The starting design was an antibody Fv modelled against the C-terminal domain of Sgf29, a SAGA complex subunit from Schizosaccharomyces pombe. All structures and binding effects described here were predicted by computation rather than measured.

Target sequence: NTVTFTPGMSVAFKLPYTRHNEGGDWIQCIIIKVTGEGAKQRFEVQDPEPDDDGNAGQIYKTTANHLIQIPAKGTPLPPISPKTNVLARYPETTTFYRAEVIRTLPDGSCKLRFEGEEEVGKETVVERHLVLEYNG

Starting design: VH: QVQLVQSGAEVKKPGSSVKVSCKASGYTFTGYSISWVRQAPGQGLEWMGRINPFNGNTNYAQKFQGRVTITADKSTSTAYMELSSLRSEDTAVYYCARGLRRYLHFYVLAYWGQGTTVTVSS VL: QSVLTQPPSASGTPGQRVTISCSGSSSNIGFFGVNWYQQLPGTAPKLLIYDNNKRRRGVPDRFSGSKSGTSASLAISGLQSEDEADYYCAALDDIDYTVVFGGGIKLTVL

Predicted structure:
Amino acid sequence: NTVTFTPGMSVAFKLPYTRHNEGGDWIQCIIIKVTGEGAKQRFEVQDPEPDDDGNAGQIYKTTANHLIQIPAKGTPLPPISPKTNVLARYPETTTFYRAEVIRTLPDGSCKLRFEGEEEVGKETVVERHLVLEYNG
Amino acid sequence: QVQLVQSGAEVKKPGSSVKVSCKASGYTFTGYSISWVRQAPGQGLEWMGRINPFNGNTNYAQKFQGRVTITADKSTSTAYMELSSLRSEDTAVYYCARGLRRYLHFYVLAYWGQGTTVTVSS
Amino acid sequence: QSVLTQPPSASGTPGQRVTISCSGSSSNIGFFGVNWYQQLPGTAPKLLIYDNNKRRRGVPDRFSGSKSGTSASLAISGLQSEDEADYYCAALDDIDYTVVFGGGIKLTVL
């Protein structure tokens, strides 16, 4: 099912790599411009957070296959089954990493195990809207 | 304040390897990429590669593919660059540098280490 | 040979405006932003300008940057003797997502 991307929408943006850099970084951005139609659509995205000097980030041009919508906080979302592989925003960052869902908590948040976590077996709680399902 | 402190000068023989360290402080280490840049005597700047310390993802310049390994130790907030099969033309000052912005601006090198001189001679 | 091309040297007198050029291609300057670094002898490079025209914190406003197509310029107005240094442009290459530098330009202040 295709998502209609529009200006102002929050997305996880994957930097495109042309080499053996397997993990690509998924960074939270906002869509600022959409051009073209259908499969020919192109997008301009920007990290909305100021840099260390207080300036806005660079604008990147990309395509839909490098974007996953980040739902607005409060959006009603179905729970995700245990053992599902997801992308989730690591706490206190704007980066989405691969993780496995352990279970959904009563408030709807997800208890996850992040891939690459230094502390073995660490479980992390992430709000549901920051847990993205993807075909990876 | 952001600070990058590098290991001391090294003298190496051809065919050996060198591993330079870069200790970071004053910020959340896993939130920013670290790049390595070298400069041979009298020459320009040459980017070698970078690492995302959170997940270990690396990207290397083609020239160094197969000879360079960049790693990060989250527990010590330290990045490392190892260059193998050293030749005399690898004599250079090696710098680590941190990007200005989390993640997307890894290539805008706003904070630099003091440099580590590596001399390769037989 | 450097992916980004800079003239090897430039000169000016105090008070003058000097423009330093950098040429690239559609896969680097033409697609992404250009960054500029100043390097004094025996020191690490210092970021001056990033994303074409944004000044790094602490850099005087007499330094400015611009980009047109696949070319970029660093302008220094009110030239001062301490501006004598090597200047490098840099960009991200969108083919392999590596950083490429110009060959550097030695600016002499007379």

Residues are numbered sequentially along each chain; H: and L: mark the antibody's heavy and light chains, and target residues have no prefix. CDR-H3 lay across the target's strands, with H:Y103 against I27 and T95, and H:L104 against L15, I27 and Y60. An acidic loop, D51 to D53, formed salt bridges with H:R98, L:R56 and L:R57, while H:F54 in CDR-H2 rested on Y90 and Y97.

## Candidate 1

Predicted affinity declined from the starting design with H:L104->Y and H:H105->F. The tyrosine kept leucine's neighbours and hydrogen-bonded to D47, but the phenylalanine lost histidine's contact with G57, and H:N52 lost its bond to D25. The larger rings may have fitted CDR-H3 less comfortably against the strands.

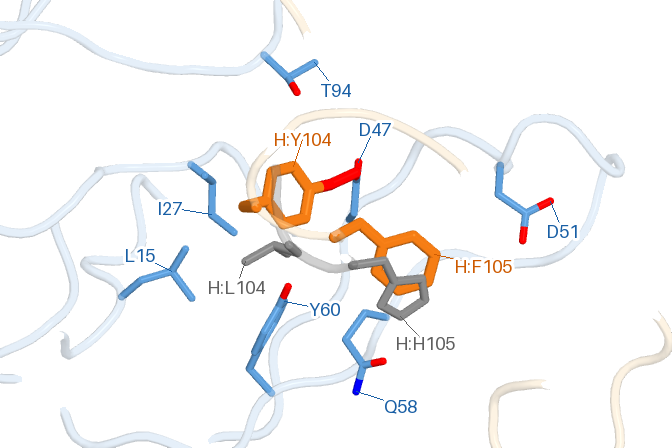
H:L104->Y and H:H105->F, with old side chains gray, new ones orange, and target residues including I27, D47, Q58 and Y60 blue. Dashes in these pictures mark polar contacts in a single prediction; only those that persist from model to model count as bonds in the text.

## Candidate 2

The variant carrying H:H105->R and L:F31->Y had a looser predicted grip. Arginine formed a salt bridge with D51 but left Q58, and the CDR-L1 tyrosine hydrogen-bonded to Y60. Losses elsewhere, including the bond from H:N52 to D25, may have outweighed these additions.

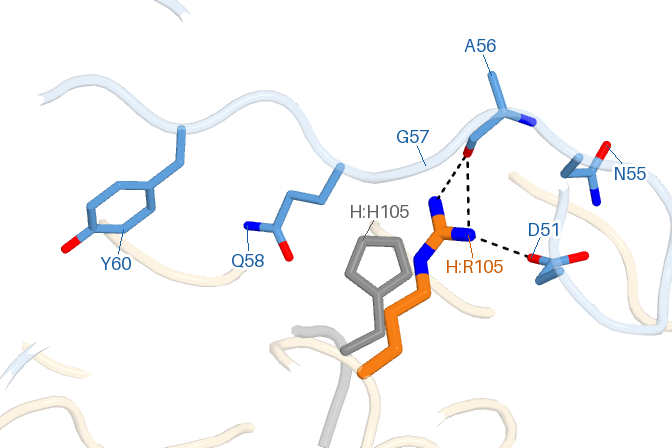
H:H105->R beside target D51, A56, G57 and Q58.

## Candidate 3

H:N59->S with L:Y50->R was a predicted loss for binding, and the complex could not be placed reliably. H:N59 had only grazed N21, whereas the framework residue L:Y50 had hydrogen-bonded to D51 and N55. Arginine's charge suited that acidic loop, but perhaps could not replace the ring's fit.

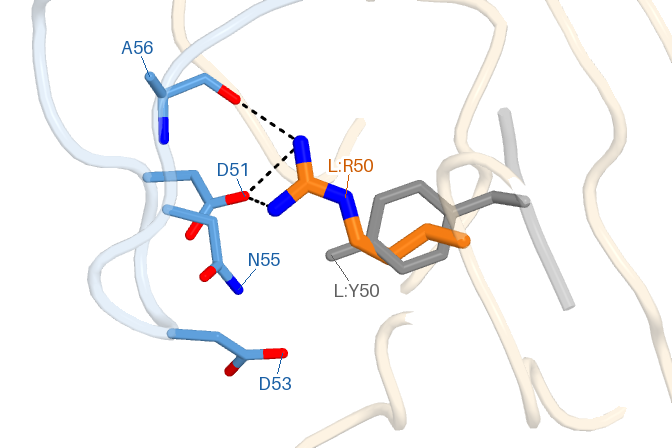
L:Y50->R beside target D51, D53 and N55.

## Candidate 4

With H:Y107->W and L:R56->Y, the modelled interface was likely far worse than that of the working design, still the original. No dependable pose emerged. The substitutions removed a CDR-H3 tyrosine bonded to Q58 and Y60 and a CDR-L2 charge paired with D53; either loss could have mattered.

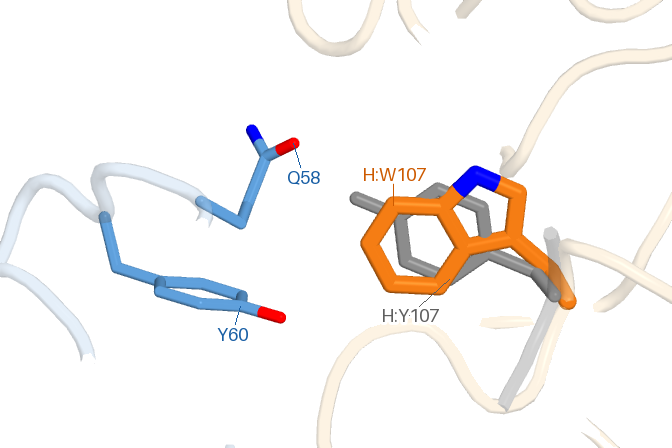
H:Y107->W beside target Q58 and Y60.

## Candidate 5

Computed affinity showed no real departure from the working design after H:N57->S and L:I95->T. Serine, like asparagine, only brushed the target near D25, and neither residue at L:95 in CDR-L3 made lasting contact. Both sites appeared peripheral in this pose, and the pair was not kept.

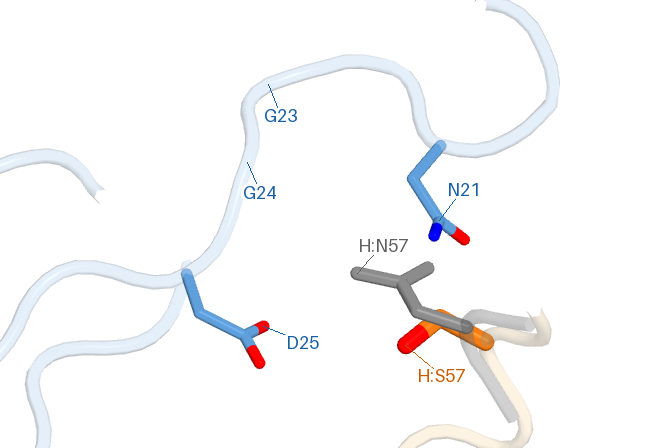
H:N57->S near target N21, G23 and D25.

## Candidate 6

The predicted grip of the H:R98->V and L:F32->N variant was far looser, and its placement was uncertain. Valine could not reproduce the CDR-H3 salt bridge to D52, and asparagine lacked the ring that had lain against Y60. Their separate costs remained unresolved.

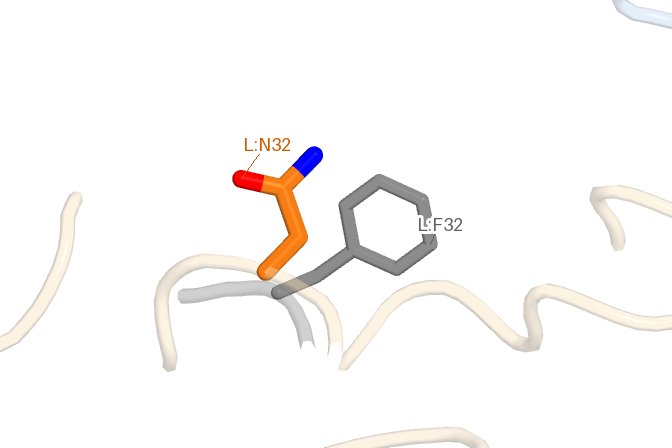
L:F32->N, with the old binder laid onto the new pose and no target residue close enough to draw.

## Candidate 7

H:T58->K with L:G33->Y was predicted to be roughly binding-neutral. The new CDR-L1 tyrosine leaned on Q58 and bonded to the backbone of I59, while H:58 in CDR-H2 lost its backbone bond to N21. Gain and loss may have cancelled, and the starting sequence remained the working design.

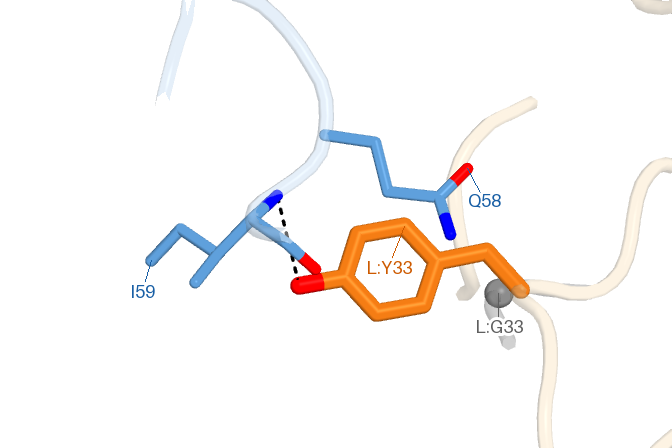
L:G33->Y beside target Q58 and I59.

## Candidate 8

The modelled interface for H:F54->G and H:R101->S was likely better than that of the working design, and both were carried forward. Glycine gave up the aromatic packing on Y90 and Y97. Serine still touched D51, but lacked arginine's salt bridge to D47 and its bonds to the target backbone.

These local losses did not explain the improvement. Smaller side chains may have let the antibody settle differently, since H:L100 gained a backbone-to-backbone bond with D52, H:N52 bonded to Y97, and H:K74 paired with E117.

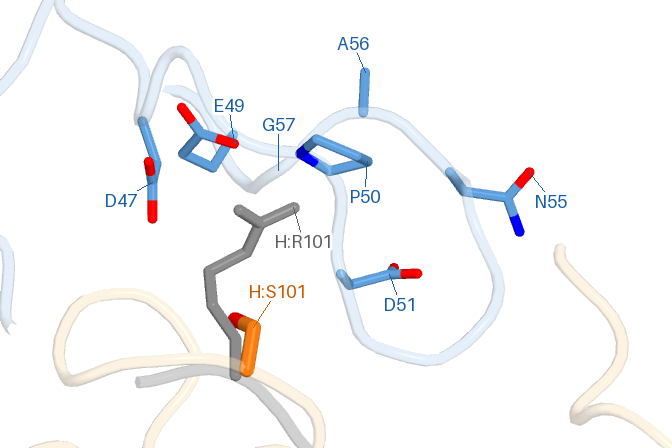
H:R101->S near target D47, E49, D51 and N55.

## Candidate 9

Predicted affinity stayed about level with the new working design after H:G54->L and H:Y103->L, so neither was adopted. H:L54 restored packing on Y90 and Y97, while H:L103 kept I27 but lost T95 and a hydrogen bond to Y97. A salt bridge between H:R50 and D25 also disappeared, suggesting an even exchange overall.

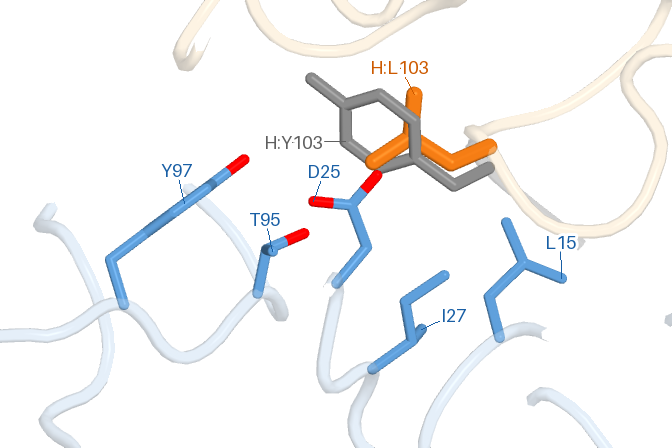
H:Y103->L near target I27, T95 and Y97.

## Candidate 10

With H:N55->W and H:Y107->L, the computed grip was far looser than before, and no trustworthy arrangement was found. H:N55 in CDR-H2 had bonded to D25 and touched Y97, where tryptophan may have been too bulky. Leucine's side chain could not maintain the hydrogen bond from H:107 to Q58.

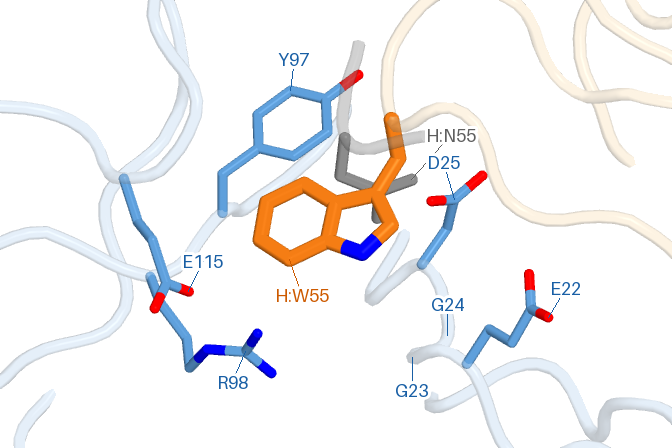
H:N55->W near target G24, D25 and Y97.

## Candidate 11

H:L100->I with H:Y107->H was a predicted gain for binding, and both entered the working design. Isoleucine preserved the D51 contact and the backbone bond to D52 while also reaching D53. Histidine no longer packed against Q58 but kept the hydrogen bond. A closer fit to the acidic loop, with that bond intact, plausibly explained the joint gain.

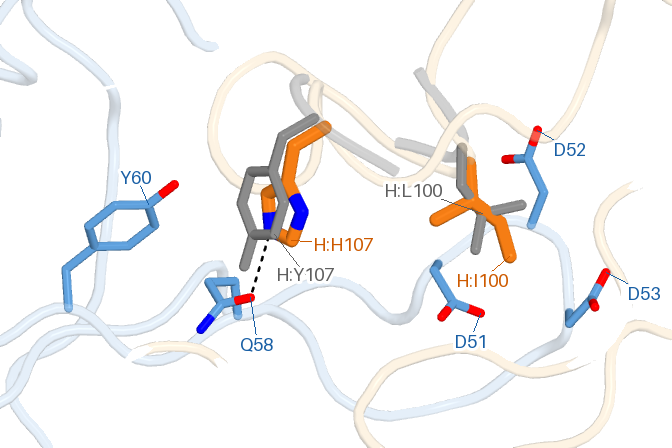
H:L100->I and H:Y107->H beside target D51, D52, D53 and Q58.

## Candidate 12

The computed interface for H:Y103->L and H:H105->R was likely about equal to that of the working design, which was retained. Leucine traded T95 for D47, E49 and T94, and arginine again paired with D51. Between them, however, H:L104 lost contact with F13 and C29, so reduced hydrophobic packing may have offset the additions.

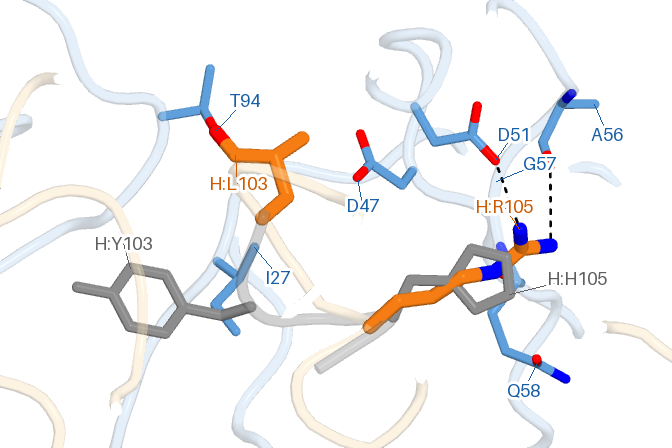
H:Y103->L and H:H105->R near target I27, D47, D51 and Q58.

## Candidate 13

Predicted affinity improved on the working design with H:G54->L and L:F31->Y, and both were kept. Where glycine had scarcely reached Y97, leucine lay against Y90, T93, T95 and Y97. The tyrosine rested on K61 and bonded to its backbone, whereas phenylalanine had made no stable contact. Each substitution had appeared earlier in a pair that brought no gain, suggesting that the accompanying residues mattered.

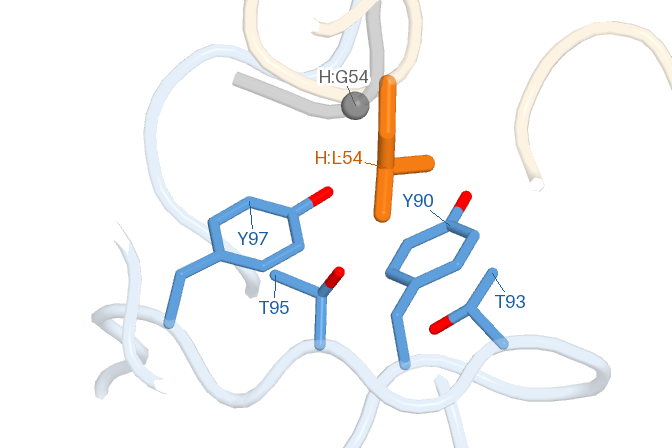
H:G54->L beside target Y90, T93, T95 and Y97.

## Candidate 14

The H:H105->R and L:V99->L variant was expected to grip more loosely and was set aside. Arginine once more bridged to D51, while L:99 in CDR-L3 lacked a persistent contact either way. H:N52 lost its bond to D25 and H:L54 lost T95, so a disturbance of CDR-H2 may have outweighed the added salt bridge.

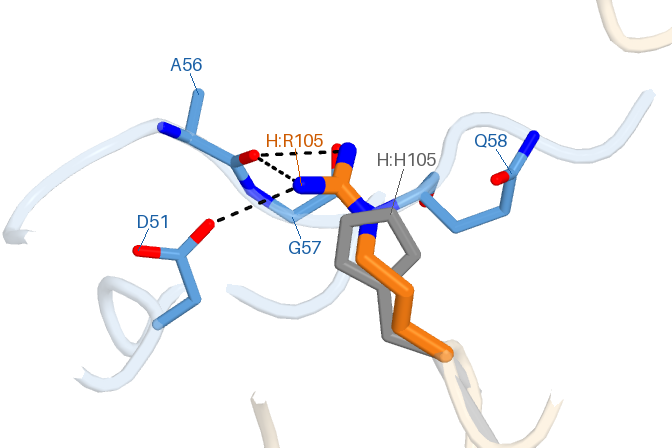
H:H105->R near target D51, A56, G57 and Q58.

## The final design and the target's preferences

Candidate 13 was the best overall, with predicted binding far better than at the start and an interface modelled with moderate confidence. It carried H:F54->L, H:L100->I, H:R101->S, H:Y107->H and L:F31->Y.

Final design: VH: QVQLVQSGAEVKKPGSSVKVSCKASGYTFTGYSISWVRQAPGQGLEWMGRINPLNGNTNYAQKFQGRVTITADKSTSTAYMELSSLRSEDTAVYYCARGISRYLHFHVLAYWGQGTTVTVSS VL: QSVLTQPPSASGTPGQRVTISCSGSSSNIGYFGVNWYQQLPGTAPKLLIYDNNKRRRGVPDRFSGSKSGTSASLAISGLQSEDEADYYCAALDDIDYTVVFGGGIKLTVL

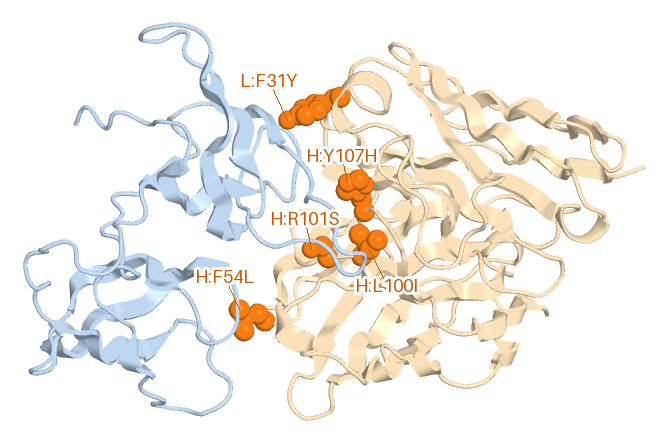
The whole final complex, with the target pale blue, the binder pale orange, and side chains that differ from the start as orange spheres.

Because substitutions came in pairs, preferences at single positions remained inferences. Around the acidic D51 to D53 loop, the predictions favored keeping the charges of H:R98, L:R56 and L:R57 and the ring of L:Y50, alongside branched H:I100 and small H:S101. On the strands, they favored aliphatic packing, with H:L104 against the F13, L15 and I27 patch and H:L54 against Y97 and its neighbours. Compact hydrogen-bonding residues suited D25 and Q58, met by H:N55 and H:H107, while aromatic L:Y31 and L:F32 suited K61 and Y60.

The predictions disfavored pairs that removed the salt bridges of H:R98 or L:R56, put larger rings at H:55 or at H:104 and H:105, or placed tryptophan or leucine at H:107. Nor did they favor simply adding positive charge near the acidic loop: no candidate with arginine at H:105 or L:50 improved, whereas one that gave up H:R101 did.